# Fitting a minibinder to the acetolactate synthase small subunit

This site asks a binder to cover greasy side chains while accommodating the charged ones beside them. The target is the small subunit of acetolactate synthase from Eubacteriales, and the binder is an 88-residue minibinder. All structures and outcomes here are computed rather than measured.

Target sequence: MTQRNVISVCVNNGIGVLGRVTGLFSRRGYNIISLNVAETENLGISRMTIVAEGDEAVTEQLVKQLRKLYDVSEVKVLHDAVCREHIILKVGNGPASRQPVIEIANLFRAKVVNVGESRLMLELTGEPEKIDSFIGLLQPFGVKELVRTGISALERD

Starting binder: GRKELLKKLKATILDEDDDDVLIMLQARGSKEEIKKIADAAKELAKELGAKSVASMYGPSDDPDEVDLEFVILISNKKKEEVLKFVSQ

Predicted complex (target, then binder):
Amino acid sequence: MTQRNVISVCVNNGIGVLGRVTGLFSRRGYNIISLNVAETENLGISRMTIVAEGDEAVTEQLVKQLRKLYDVSEVKVLHDAVCREHIILKVGNGPASRQPVIEIANLFRAKVVNVGESRLMLELTGEPEKIDSFIGLLQPFGVKELVRTGISALERD
Amino acid sequence: GRKELLKKLKATILDEDDDDVLIMLQARGSKEEIKKIADAAKELAKELGAKSVASMYGPSDDPDEVDLEFVILISNKKKEEVLKFVSQ
């Protein structure tokens, strides 16, 4: 059974390391749904958070291959993680859309960050399912442009 | 009955603080069944004093079925009461 997995990869940050990690996924046809990367609290160490689809056996093989890369210091499949994503989107601001859009924004406690004549810009941070629900409820009002950070995640203590 | 309809909803907590909880209720079924489930969910939300609700209907993987998403913002004190009526 195919499932989404959150994979945390710590790397020694250097030229070409991101290409080598992502190339492993690409060469093996793994479907990456989201990816983010940033420095950790340790100088020279970055964390890549990769959400990818695969069954358990495929995921285990991928993890083994990641661990063989010289630049990779840690690989974990997260099972009980705190997950967050931030989005900004544009949505219609016409007479039929404005009130329902504002009601949905209030329901989710999203922020209106820009008001234009034809579009509203909204932002939201939350757990992945909250983010996906928010985007889904706005679809009838014309989601025009959407930017997503990808999922940030750490295993819960 | 209404109890049976509500038991077809699966709940996910989307967000929660001391005062409020945001709950997503989902179901899949025929157009006729989903209408009944949505009406039951609306009635429950109103009875429990939900502060706001929103719903969406969408196509399912099965062309004979419809997906329902019903989202409720309600006092955290009512969280367990909502969860009691639905499937988890």

The target's helices present hydrophobic Ile104, Leu107, Phe108 and Leu137, along with polar Glu129, Lys130 and Ser133. Its loops add Arg109, Pro140 and Phe141. The binder faces this surface with a four-stranded sheet. Residues numbered 100 or higher belong to the target, and all others mentioned belong to the binder. Each candidate is made from, and compared with, the current lead, initially the starting design.

## The sheet face and its charged rim

What happens on changing isoleucine 13 to glutamate and valine 71 to aspartate? Ile13 has no lasting target contact, while Val71 rests against the target's Leu107, Phe108 and Leu137. The result is a large predicted loss, with no reliable bound arrangement. Burying a carboxylate among hydrophobic residues is a likely cost, though either mutation could contribute.

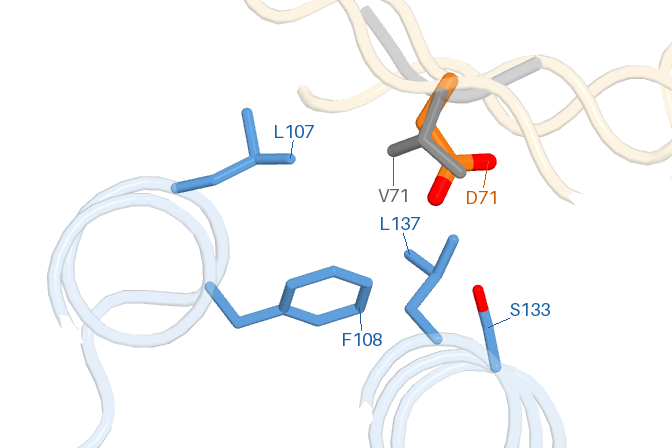
Valine 71 to aspartate, overlaid on the earlier pose, with the old side chain gray, the new one orange and target Leu107, Phe108, Ser133 and Leu137 blue. In every panel, a dashed line is a polar contact in that particular model; only those that persist from model to model count as bonds in the text.

How does valine 71 to tyrosine fare at that same patch, alongside alanine 41 to leucine at a helix position with no steady target contact? The prediction is essentially unchanged, and the starting design stays. Tyr71 keeps valine's partners and adds Ser133, while Leu41 stays out of contact. Asp15 gains a salt bridge to Arg109 and Met24 meets Glu129, but Glu69 loses its hydrogen bond to Ser133, so the changes may cancel.

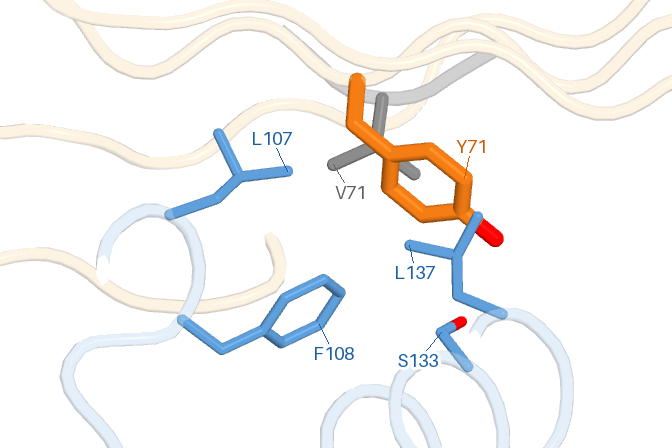
Valine 71 to tyrosine beside target Leu107, Phe108, Ser133 and Leu137.

Met56 lies against the target's Gly136 and Leu137, so what follows from methionine 56 to isoleucine? A predicted loss follows, and the binder cannot be placed with confidence. The shorter, branched side chain may cover this surface less well in the starting design.

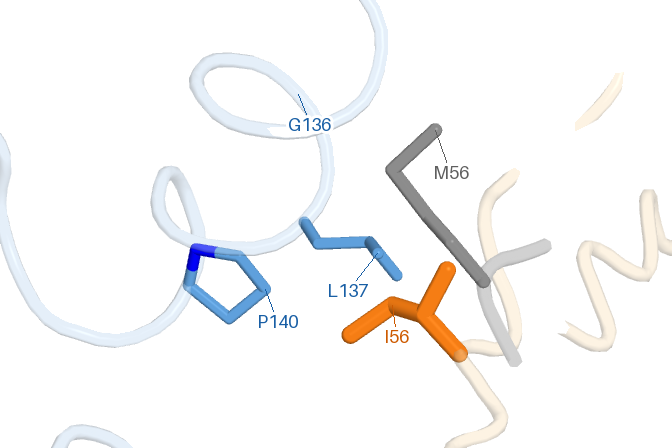
Methionine 56 to isoleucine near target Gly136, Leu137 and Pro140.

What about aspartate 15 to asparagine, where the acid touches the target's Lys130 and forms a salt bridge with it? This brings a predicted loss and an uncertain pose. Asparagine is similar in size but neutral, which suggests that the charge matters.

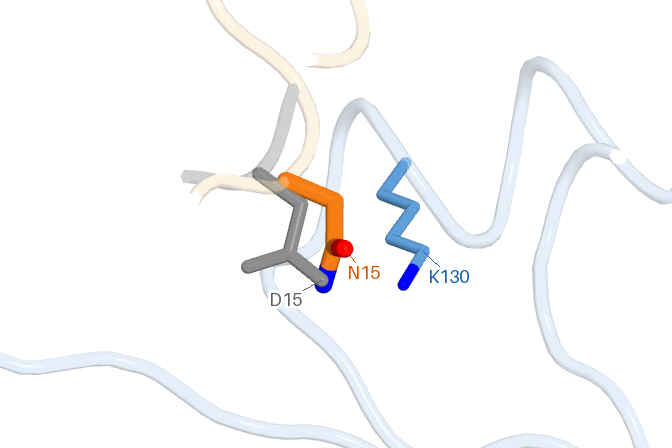
Aspartate 15 to asparagine, overlaid on the earlier pose beside target Lys130.

Val53 grazes the target's Leu107, and Val71 meets Leu107, Phe108 and Leu137. What comes of valine 53 to glutamate with valine 71 to leucine? The predicted loss is large, and no dependable complex emerges. A charge near Leu107 or crowding at position 71 could be responsible.

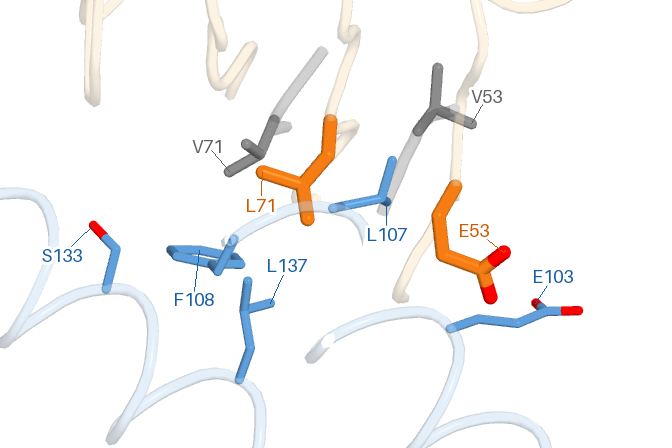
Valine 71 to leucine and valine 53 to glutamate near target Glu103, Leu107, Phe108 and Leu137.

What if alanine 54 to phenylalanine accompanies methionine 56 to isoleucine? Both old residues touch the target's Leu137, and Met56 also meets Gly136. The pair gives a predicted gain and becomes the current lead. Phe54 reaches Pro100 and Ile104, Ile56 settles on Pro140 and Phe141, and Met24 picks up Leu137, although Glu69 loses its hydrogen bond to Ser133 and Val71 slips off Phe108. Since Ile56 alone was unfavorable, the ring appears to make the difference, probably by extending hydrophobic coverage.

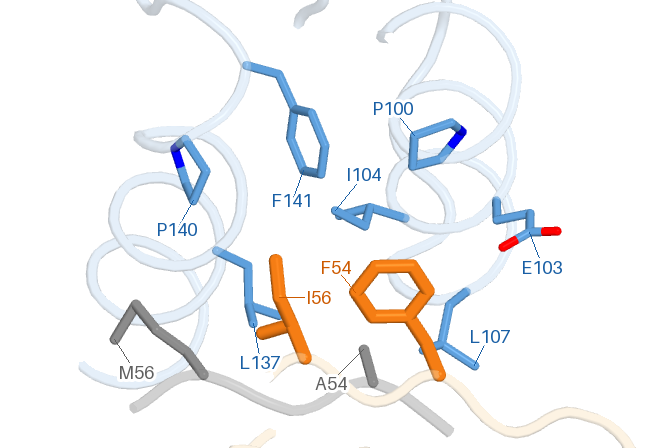
Alanine 54 to phenylalanine and methionine 56 to isoleucine with target Pro100, Ile104, Pro140 and Phe141.

## Around the target's Leu107, Arg109 and Lys130

Does leucine 73 to methionine matter, given that Leu73 only brushes the target's Leu107 and Arg109? Predicted binding holds level, and the mutation is not kept. Met73 leans on Leu107, but this extra contact seems to add little.

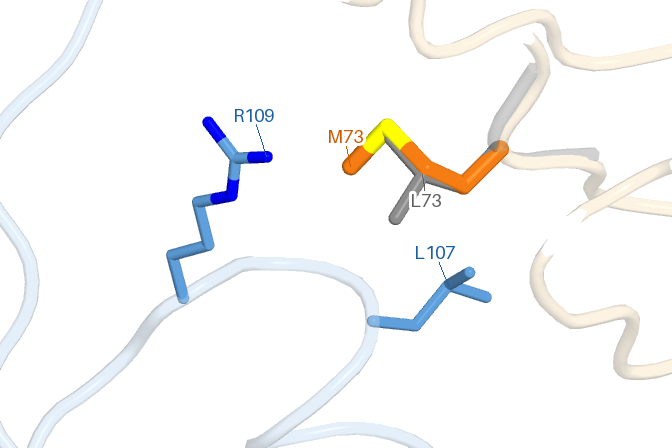
Leucine 73 to methionine beside target Leu107 and Arg109.

In the current lead, Leu14 nestles among the target's Phe108, Glu129, Lys130 and Ser133, while Asp15 pairs with Lys130 near the like-charged Glu127. How do leucine 14 to threonine and aspartate 15 to asparagine fare? They produce a large predicted loss, leaving the pose unresolved. Asn15 was already unfavorable alone, and the smaller threonine may also give up packing.

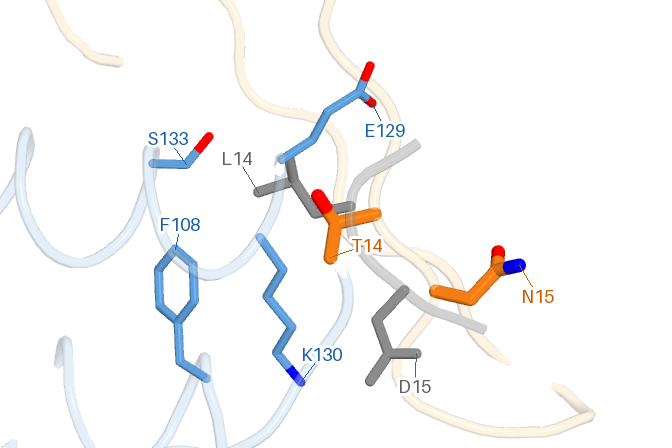
Leucine 14 to threonine and aspartate 15 to asparagine with target Phe108, Glu129, Lys130 and Ser133.

And leucine 14 to aspartate in that same niche, with aspartate 20 to asparagine, where Asp20 forms a salt bridge to the target's Arg109? This candidate shows a large predicted loss and no trustworthy placement. Plausible causes are an acid beside Phe108 and Glu129, and the removal of a charge partner for Arg109.

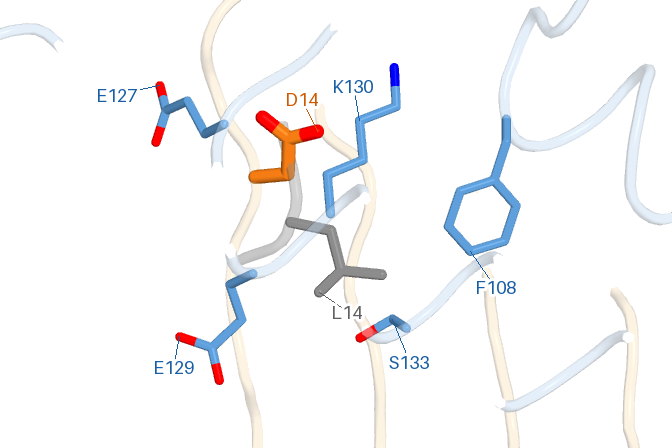
Leucine 14 to aspartate, overlaid on the earlier pose near target Phe108, Glu127, Glu129 and Lys130.

What do glutamine 26 to lysine and leucine 73 to arginine do? Gln26 has no persistent target contact, and Leu73 skims Leu107 and Arg109. Together they yield a predicted gain, and both are carried forward. Lys26 finds no steady partner, but Arg73 lies along the target's Leu107 and Arg109 and hydrogen-bonds to the Leu107 backbone. These contacts may outweigh repulsion from nearby Arg109 and Lys130, though a contribution from Lys26 cannot be excluded.

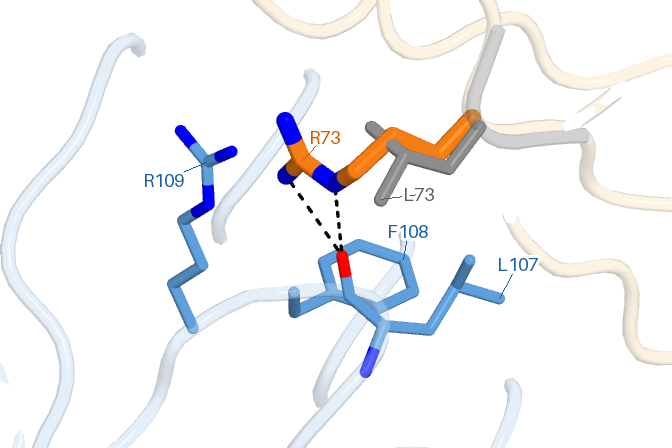
Leucine 73 to arginine with target Leu107, Phe108 and Arg109.

Ile72 makes only glancing contact with the target's Leu107, so how does isoleucine 72 to valine turn out? There is no appreciable predicted change, and the current lead stands. Val72 touches just as lightly, so the missing carbon probably did little at the interface.

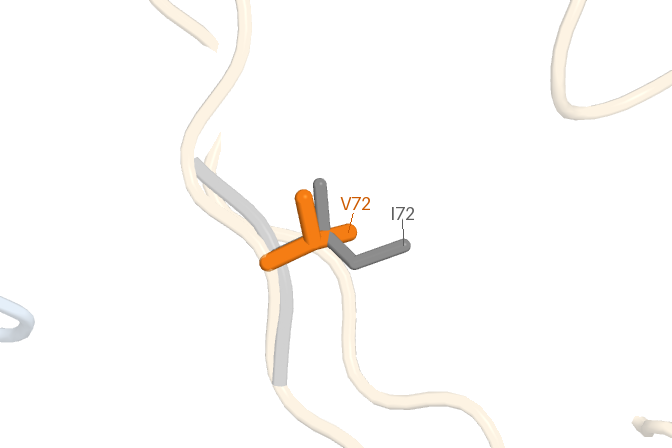
Isoleucine 72 to valine, with no target residue close enough to draw.

What about valine 71 to alanine, where valine now contacts the target's Leu107 and Phe108? The candidate is predicted to bind about as well, and Val71 stays. Ala71 retains only Leu107, suggesting that contact with Phe108 from this position is dispensable.

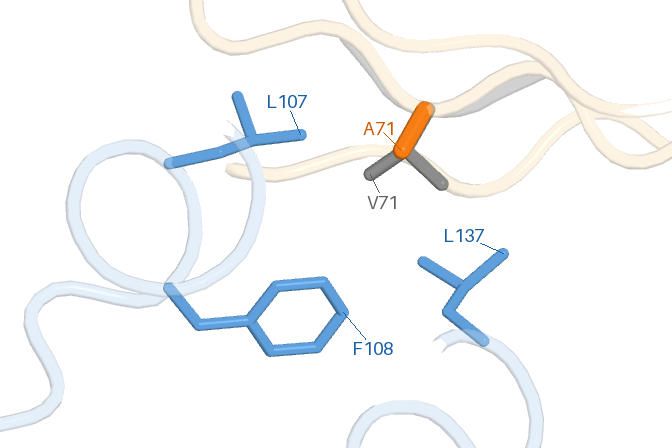
Valine 71 to alanine near target Leu107, Phe108 and Leu137.

Arg73 rests on the target's Leu107 and Arg109 and bonds to the Leu107 backbone. What is the effect of arginine 73 to lysine? It is a large predicted loss. Lys73 keeps the hydrogen bond and the Leu107 contact, and Phe54 adds Glu103, but the lysine sits near Arg109's charge without packing against it. Arginine's broad, flat guanidinium group may offer a fit that positive charge alone cannot.

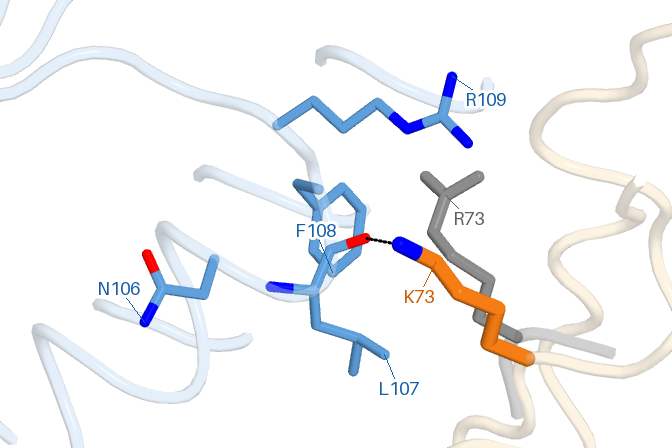
Arginine 73 to lysine with target Asn106, Leu107, Phe108 and Arg109.

What if that same residue is changed back, arginine 73 to leucine, together with aspartate 15 to glutamate at the salt bridge to the target's Lys130? A large predicted loss results. Glu15 preserves both the bridge and the packing, whereas Leu73 hardly reaches Leu107 and Arg109. Losing arginine's contacts is the likelier cause, although the mutations are not separated here.

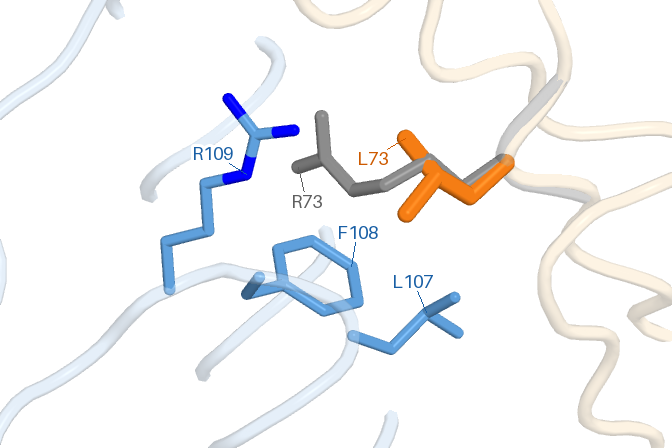
Arginine 73 to leucine beside target Leu107, Phe108 and Arg109.

## The hydrophobic surface from the target's Pro140 to Phe108

Gly58 has no side chain and no steady target contact. What does glycine 58 to methionine bring? It brings a predicted gain, and this candidate becomes the current lead. Met58 lies across the target's Leu137 and Pro140, where its flexible nonpolar chain probably buries surface that glycine left open.

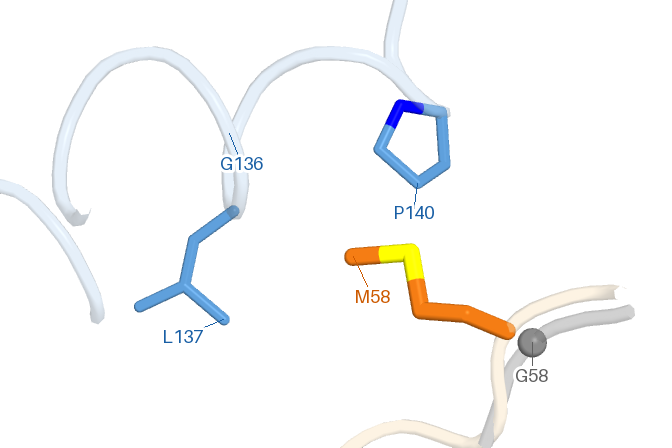
Glycine 58 to methionine with target Gly136, Leu137 and Pro140.

How do leucine 14 to lysine and phenylalanine 54 to glutamine fare? Leu14 contacts the target's Phe108, Glu129, Lys130 and Ser133, and Phe54 now spans Pro100, Ile104, Leu137 and Phe141. The predicted loss is large. Lys14 forms a salt bridge to Glu129 and a hydrogen bond to Ser133, and Gln54 hydrogen-bonds to Glu103. Ser52 meets Leu107, while Ile56 trades Pro140 for Ile104 and Leu137. The new polar bonds apparently cannot repay the hydrophobic packing surrendered at the mutated positions.

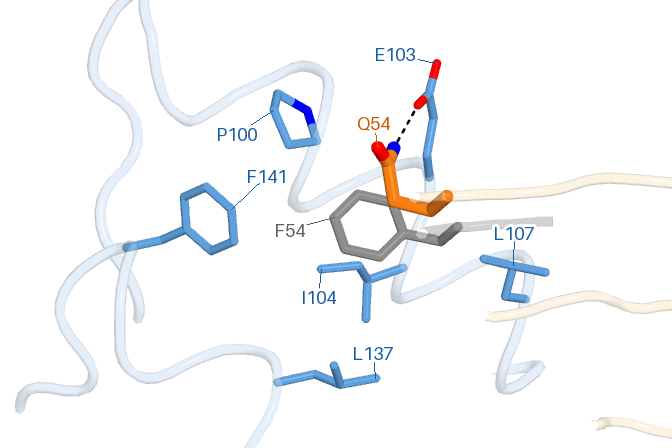
Phenylalanine 54 to glutamine among target Pro100, Glu103, Ile104, Leu137 and Phe141.

What comes of leucine 14 to phenylalanine in that same niche, with leucine 22 to valine, where Leu22 covers the target's Leu107 and Phe108? This pair gives a large predicted loss. Phe14 keeps leucine's partners, while Val22 holds only Leu107. A gap over Phe108 or an awkwardly fitting ring could explain it.

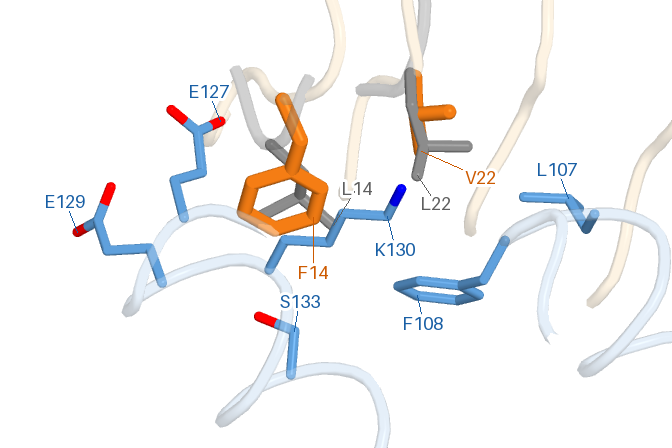
Leucine 14 to phenylalanine and leucine 22 to valine near target Leu107, Phe108, Glu129 and Lys130.

With Val71 against the target's Leu107 and Phe108, and Ile72 grazing Leu107, what follows from valine 71 to leucine and isoleucine 72 to tyrosine? The outcome is a predicted loss. Leu71 adds Leu137 and Tyr72 makes no lasting contact. Elsewhere, Met24 meets Ser133, and Phe54 gains Glu103 but leaves Leu137 and Phe141. Leucine may displace the Phe54 ring, though Tyr72 could also play a part.

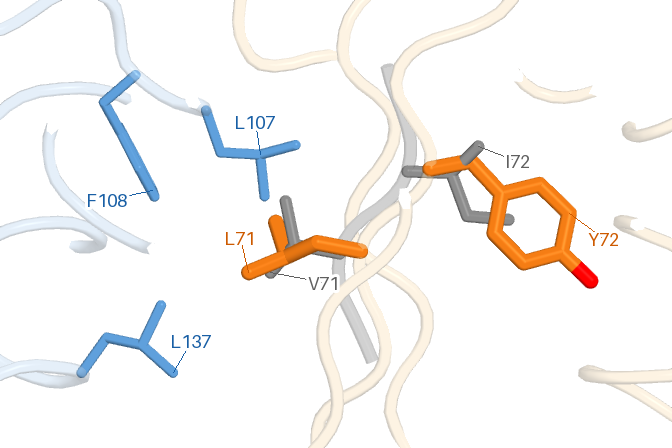
Valine 71 to leucine and isoleucine 72 to tyrosine with target Leu107, Phe108 and Leu137.

## The whole interface

The best design carries Lys26, Phe54, Ile56, Met58 and Arg73. It shows a large predicted gain over the start, with a confidently modelled interface.

Final binder: GRKELLKKLKATILDEDDDDVLIMLKARGSKEEIKKIADAAKELAKELGAKSVFSIYMPSDDPDEVDLEFVIRISNKKKEEVLKFVSQ

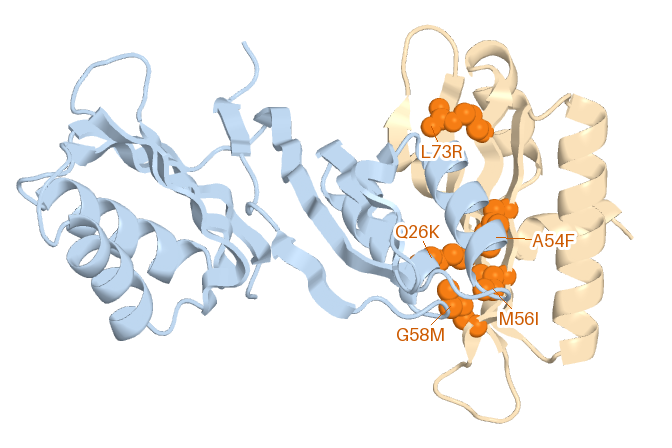
The final complex, with the target pale blue, the binder pale orange and side chains that differ from the start as orange spheres.

The predictions favor broad hydrophobic coverage from the binder's third strand: an aromatic ring at 54 over the target's Pro100, Ile104, Leu137 and Phe141, and methionine at 58 over Leu137 and Pro140. Isoleucine at 56 suits Pro140 and Phe141 when Phe54 accompanies it. Leucines at 14 and 22 are the favored cover for Phe108, although they were only changed in paired mutations. Position 71 is more permissive, accepting valine, alanine or tyrosine.

At the rim, the predictions favor an acid at 15 facing the target's Lys130, and arginine at 73 against Arg109 and the Leu107 backbone. Asp17 and Asp20 also pair with Arg109, though neither was tested alone. They weigh against neutralizing Asp15, substituting lysine for Arg73 and, on the evidence of paired mutations, placing charges against the hydrophobic patch or exchanging nonpolar packing for polar bonds.